# Editing a helical minibinder against a bacterial DUF3293 protein

The target, a bacterial DUF3293 domain-containing protein: MIDKKLWRAYAQIRFHFSALPLKAEFAVITAWNPRSLRLSDNENRQKNQHLQQYLIGYDWVEFLVGGEDFCWYEESFAVCMPLIEAKKLAMKFDQNAIYYVINDELTLHACVGEQRLHLGSLSEKRK

The starting minibinder, 72 residues long: GRVEELKAELRELVRGKSDKEALRLARQFAFRVRDEFDADEEAGSPEERRQIDADMDEIFRYLAERFKGVAQ

The site on the target comprised His50, Gln53, Tyr54, Leu55, Glu85, Lys88, Leu89 and Lys92 in helices, and Ile56, Gly57, Tyr58 and Met81 in loops. The binder faced it with helices 2 and 3. All structures and binding outcomes here were computed rather than measured.

## Helix 3 against target Gln53 and Tyr54

The first mutant, D57W, replaced a helix 3 aspartate that hydrogen-bonded to target His50 and Tyr54 and formed a salt bridge with target Lys92. The predicted consequence was greatly weakened binding. The binder could no longer be placed reliably, probably because a bulky, neutral indole cannot reproduce a carboxylate's polar network.

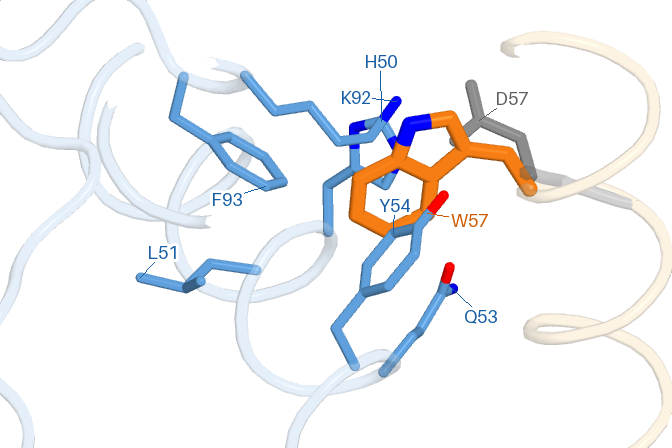
D57W near target His50, Tyr54 and Lys92, with the old side chain gray, the new one orange and target residues blue. The close-ups each come from a single predicted structure, whose polar contacts are dashed; the description keeps to bonds found in a majority of the models.

Further along the helix, A64H enlarged an alanine that rested against target Gln53. This binder was expected to bind far less avidly than the starting design. No dependable pose emerged, and I suspect there was too little room for the ring.

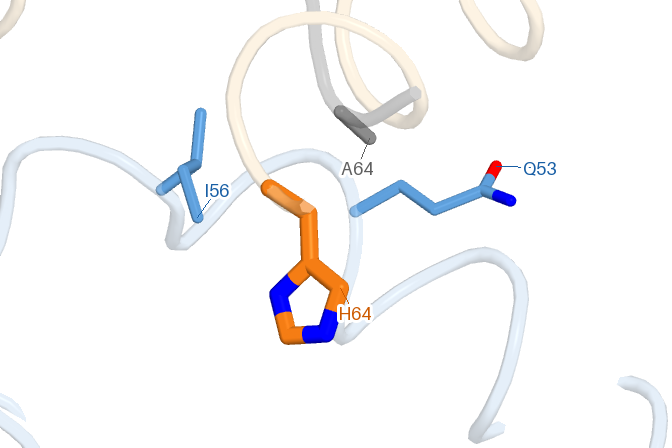
A64H beside target Gln53 and Ile56.

F60R changed a helix 3 phenylalanine lying against target Tyr54 and Ile56, while Q72L changed the binder's last residue, which grazed target Tyr58 and Trp60. Introduced together, they severely compromised the predicted affinity, and the binding geometry became uncertain. Putting a charge into a hydrophobic contact seems the likelier cause, but neither edit was tried alone.

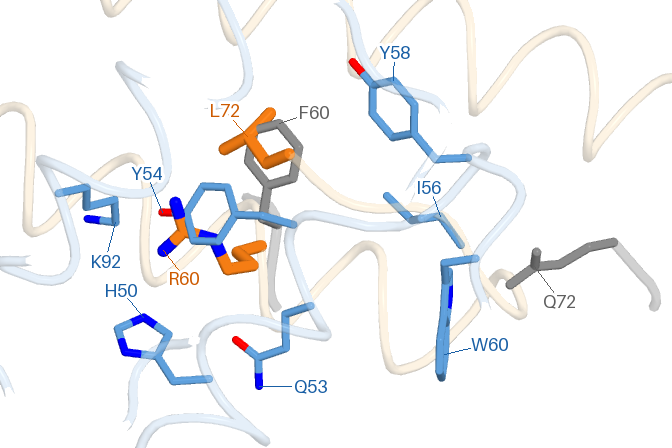
F60R and Q72L with target Tyr54, Ile56, Tyr58 and Trp60.

## Helix 2 and the target loop around Gly57

The next mutant combined A30Q and F31R in helix 2, where Ala30 had no stable contact and Phe31 leaned on target Tyr58. This variant was predicted to be a much stronger binder than the start and became the best design so far.

Binder Gln30 hydrogen-bonded to the backbone of target Gln53, Ile56 and Gly57 and lay against target Tyr54 and Ile56. Binder Arg31 covered target Gly57 and Tyr58. Elsewhere, binder Arg27 picked up target Ile56, and binder Asp38 met target Lys88. A glutamine amide is well suited to the backbone groups exposed where a helix ends, which may explain the gain, although the credit belongs to the pair.

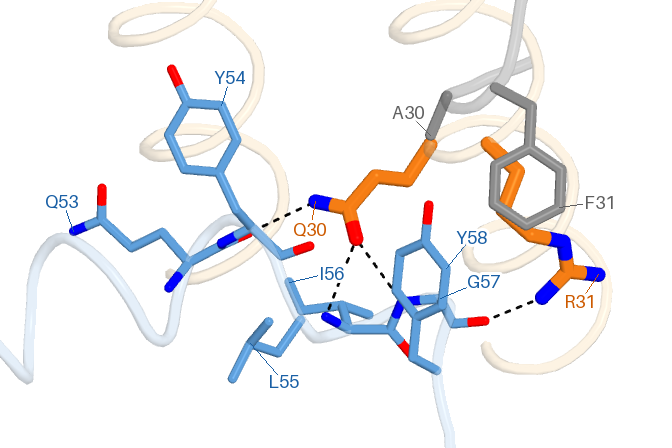
A30Q and F31R along target Gln53 through Tyr58.

## The patch around target Glu85 and Lys88, and the periphery

On that new background, R34F and D38L removed charges from helix 2. Binder Arg34 had held target Glu85 through a salt bridge and a hydrogen bond to its backbone, and binder Asp38 had paired with target Lys88. Modelled binding deteriorated sharply versus the best design so far. The phenylalanine settled against target Tyr54, Lys88 and Leu89, and the leucine against that same lysine, but nonpolar contact apparently could not repay the polar interactions lost.

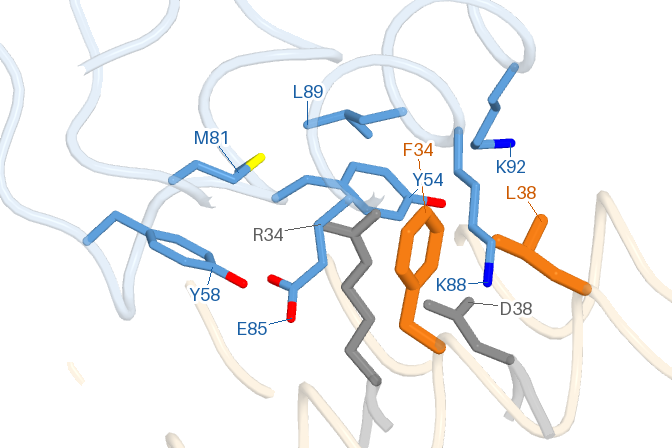
R34F and D38L with target Tyr54, Glu85, Lys88 and Leu89.

V70R altered a valine in the binder's tail that had no persistent target contact. The computed consequence was weakened binding. The arginine found no partner either, and binder Glu41 lost a salt bridge to target Lys88, a remote change that does not clearly explain the result.

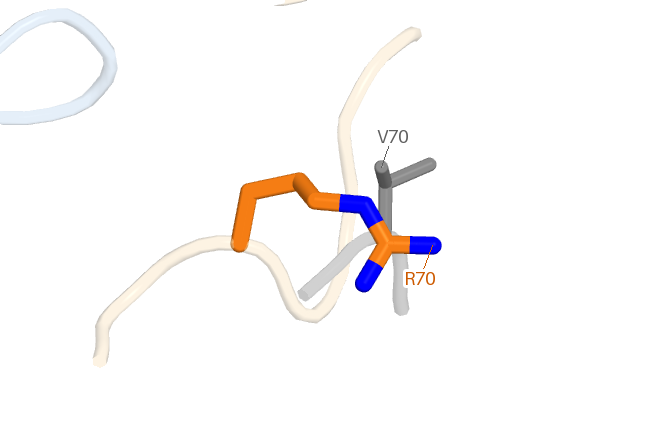
V70R, with no target residue near enough to be drawn.

D38L was then tried alone, again removing the aspartate paired with target Lys88. The binder carrying it was expected to bind much less avidly than the best design so far. It had no trustworthy pose, so I can only suggest that leucine suited these charged surroundings poorly.

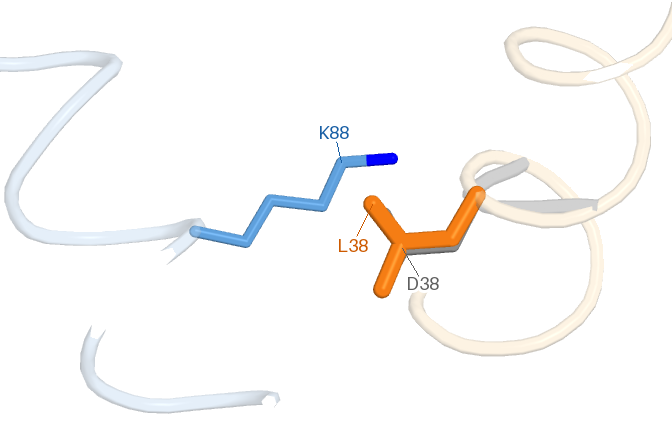
D38L beside target Lys88.

Another mutant joined R34F, at the arginine holding target Glu85, to E42D, at a helix 2 glutamate without a steady partner. With both introduced, predicted affinity was badly compromised. Binder Phe34 again lay on target Tyr54, Lys88 and Leu89, while binder Asp42 made no lasting contact. Losing the hold on target Glu85 plausibly contributed, though this mutant could not separate the edits.

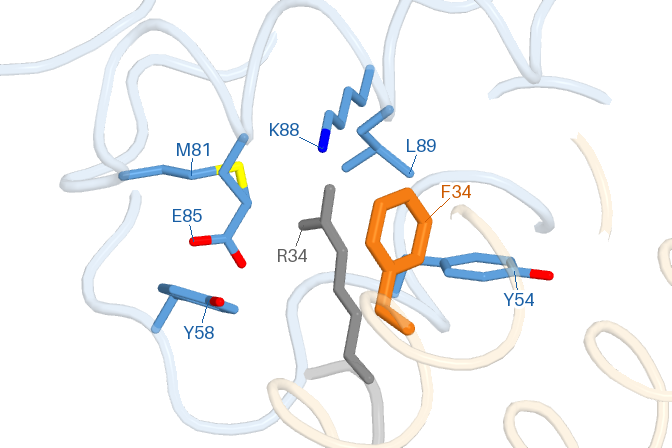
R34F, from the mutant with E42D, among target Tyr54, Glu85, Lys88 and Leu89.

R34F by itself isolated the change opposite target Glu85. This variant was modelled as a far weaker binder than the best design so far. The ring found the same neighbours, and binder Arg31 took over a salt bridge to target Glu85. However, binder Arg27 let go of target Ile56, and binder Gln30 lost its bond to the backbone of target Gln53. The edit thus seemed to disturb the loop contacts as well as the local ones.

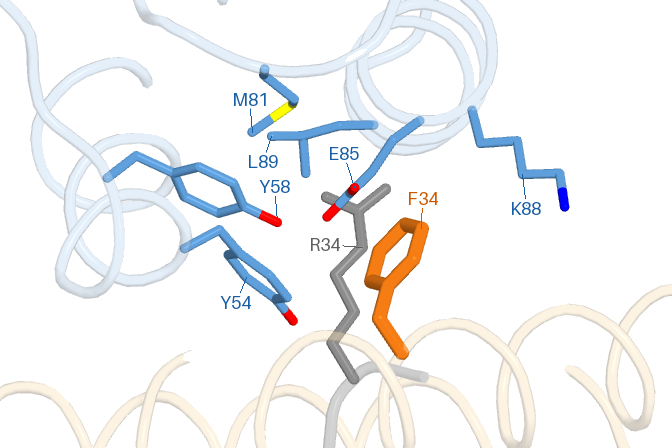
R34F alone, with target Tyr54, Glu85, Lys88 and Leu89.

Over on helix 3, R61E reversed the charge of an arginine touching target Gln53. Predicted binding fell steeply relative to the best design so far. The glutamate touched the same residue, so the contacts offer no explanation, although repulsion from binder Asp57, a turn away, is possible.

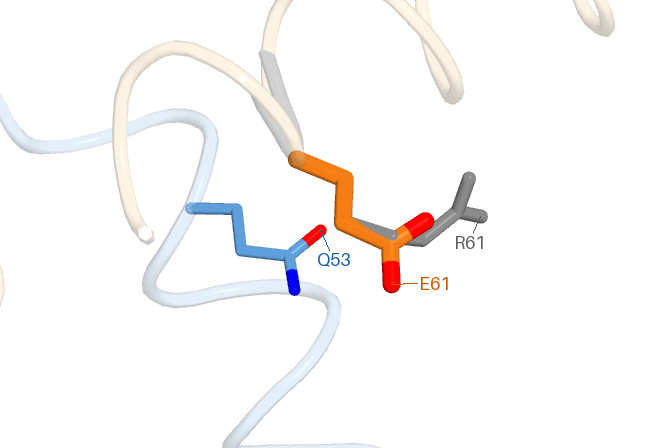
R61E next to target Gln53.

R34I and D53E changed the binder's salt-bridge partners for target Glu85 and Lys92, respectively. The predicted consequence was much weaker binding, and no reliable complex was obtained. Isoleucine, like phenylalanine, cannot pair with a carboxylate, though the longer acid on helix 3 may also have mattered.

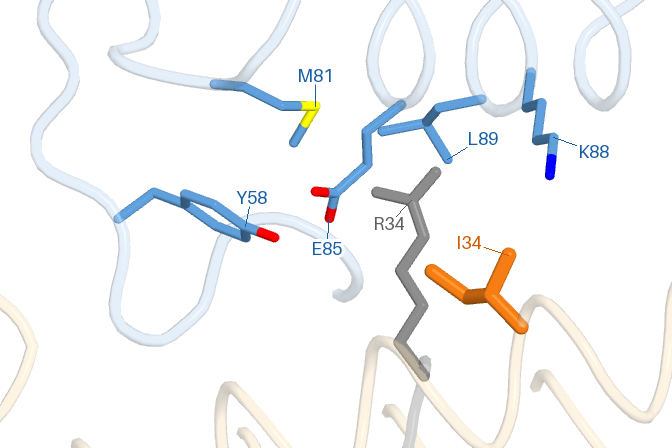
R34I near target Glu85, Lys88 and Leu89.

L10F, at a helix 1 leucine with no regular target contact, was combined with R34F, once more removing the arginine bound to target Glu85. This binder was expected to bind far less avidly than the best design so far. Binder Phe10 stayed off the target, and binder Phe34 added target Lys92 to its earlier neighbours. Binder Arg27 and Gln30 lost the same contacts as with R34F alone, suggesting the same underlying problem.

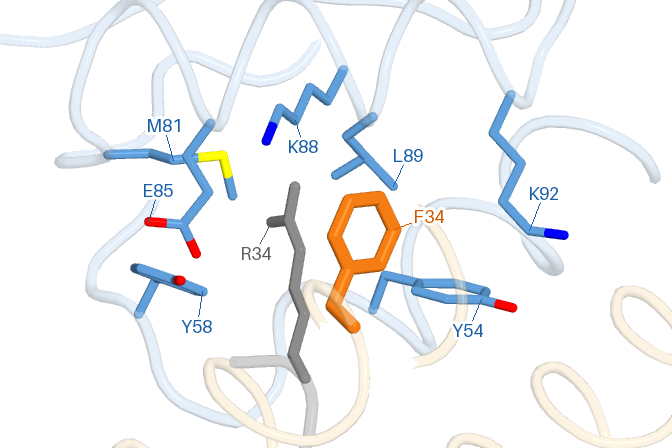
R34F, from the mutant with L10F, among target Tyr54, Glu85, Leu89 and Lys92.

E42D alone shortened the helix 2 glutamate that had no steady partner. Introduced into the binder, it strongly compromised the computed affinity. Binder Asp42 now formed a salt bridge with target Lys88, while binder Asp38 and Glu41 lost theirs. That exchange need not account for so large a drop, but it showed that a new salt bridge guarantees no gain.

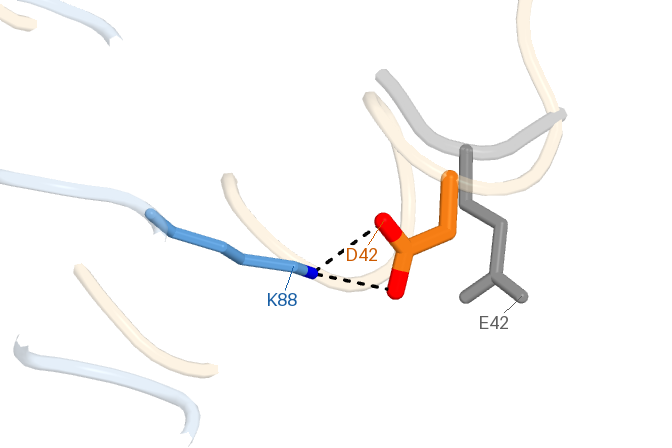
E42D beside target Lys88.

D35Q neutralized a helix 2 aspartate that sat close to the like charge of target Glu85. The variant was predicted to be a stronger binder than the best design so far, and it was carried forward. Binder Gln35 only brushed target Glu85, so relief of repulsion is the likely reason. Binder Asp38 and Glu41 lost their salt bridges to target Lys88 here too, which suggests those bridges were dispensable.

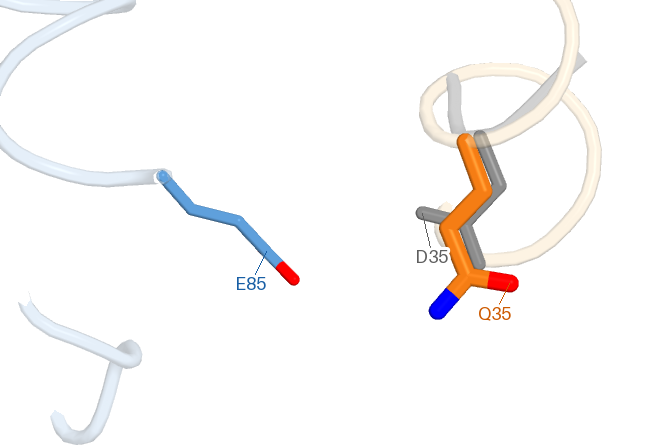
D35Q opposite target Glu85.

## Target Gly57, Tyr54 and their neighbours

With D35Q in place, R31K replaced the arginine that lay over target Gly57 and Tyr58 and hydrogen-bonded to the glycine's backbone. Modelled binding deteriorated greatly versus the best design so far. Lysine kept both the charge and those contacts, leaving the loss unexplained, unless the flat guanidinium group simply fitted the tyrosine better.

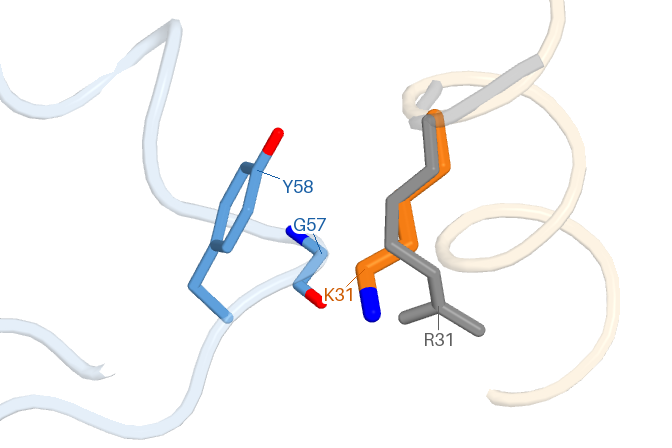
R31K against target Gly57 and Tyr58.

D57S and L63M both fell in helix 3, where the aspartate engaged target His50, Tyr54 and Lys92 and the leucine touched target Ile56. The expected consequence was greatly weakened binding. Binder Met63 kept its contact, but binder Ser57 held nothing steadily, the pose shifted, and binder Arg34 lost its salt bridge to target Glu85. Taken with D57W, this points to the missing carboxylate, although L63M was never tested separately.

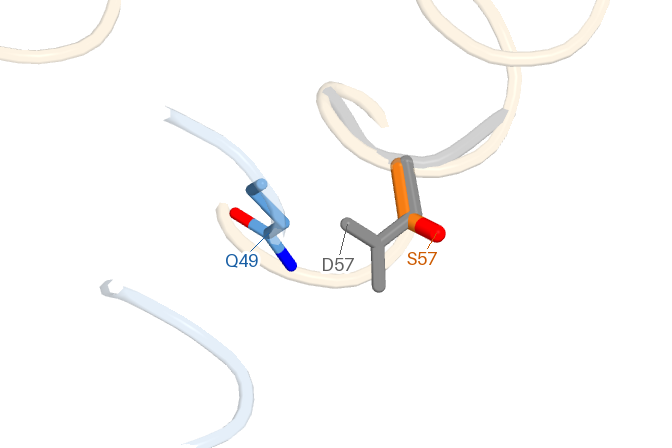
D57S with target Gln49.

## What this target wants from a binder

The best design overall carried A30Q, F31R and D35Q, and was predicted to bind far better than the start, with a confidently modelled interface.

Its sequence: GRVEELKAELRELVRGKSDKEALRLARQFQRRVRQEFDADEEAGSPEERRQIDADMDEIFRYLAERFKGVAQ

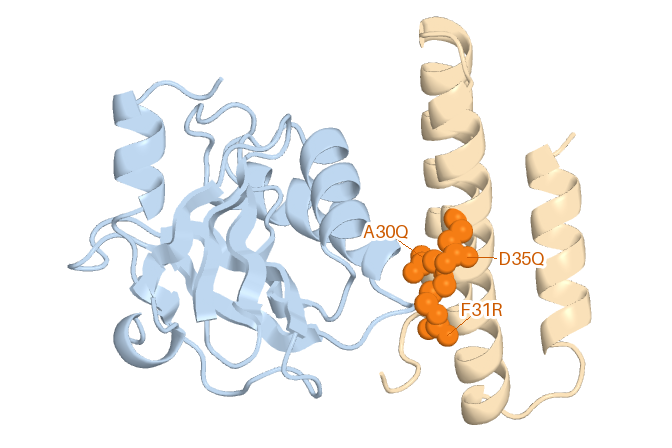
The final complex, with the target pale blue, the binder pale orange and side chains that differ from the start as orange spheres.

On binder helix 2, the predictions favored long polar side chains. Arg27 and the jointly introduced Gln30 and Arg31 bonded to the target backbone around Ile56 and Gly57. Opposite target Glu85, they favored arginine at binder position 34 and neutral glutamine at 35.

On binder helix 3, they favored keeping Asp57 for target His50, Tyr54 and Lys92, probably the aromatic Phe60 for target Tyr54, and Arg61 and the small Ala64 beside target Gln53. The final interface also placed binder Met56 and Leu63 on target Tyr54 and Ile56, and paired binder Glu42 and Asp53 with target Lys88 and Lys92, respectively.

The predictions argued against hydrophobic replacements at binder positions 34 and 38, an acid at 35 or 61, and a bulky ring at 57 or 64. Even conservative edits deserve caution here, since R31K and E42D each carried a large predicted cost.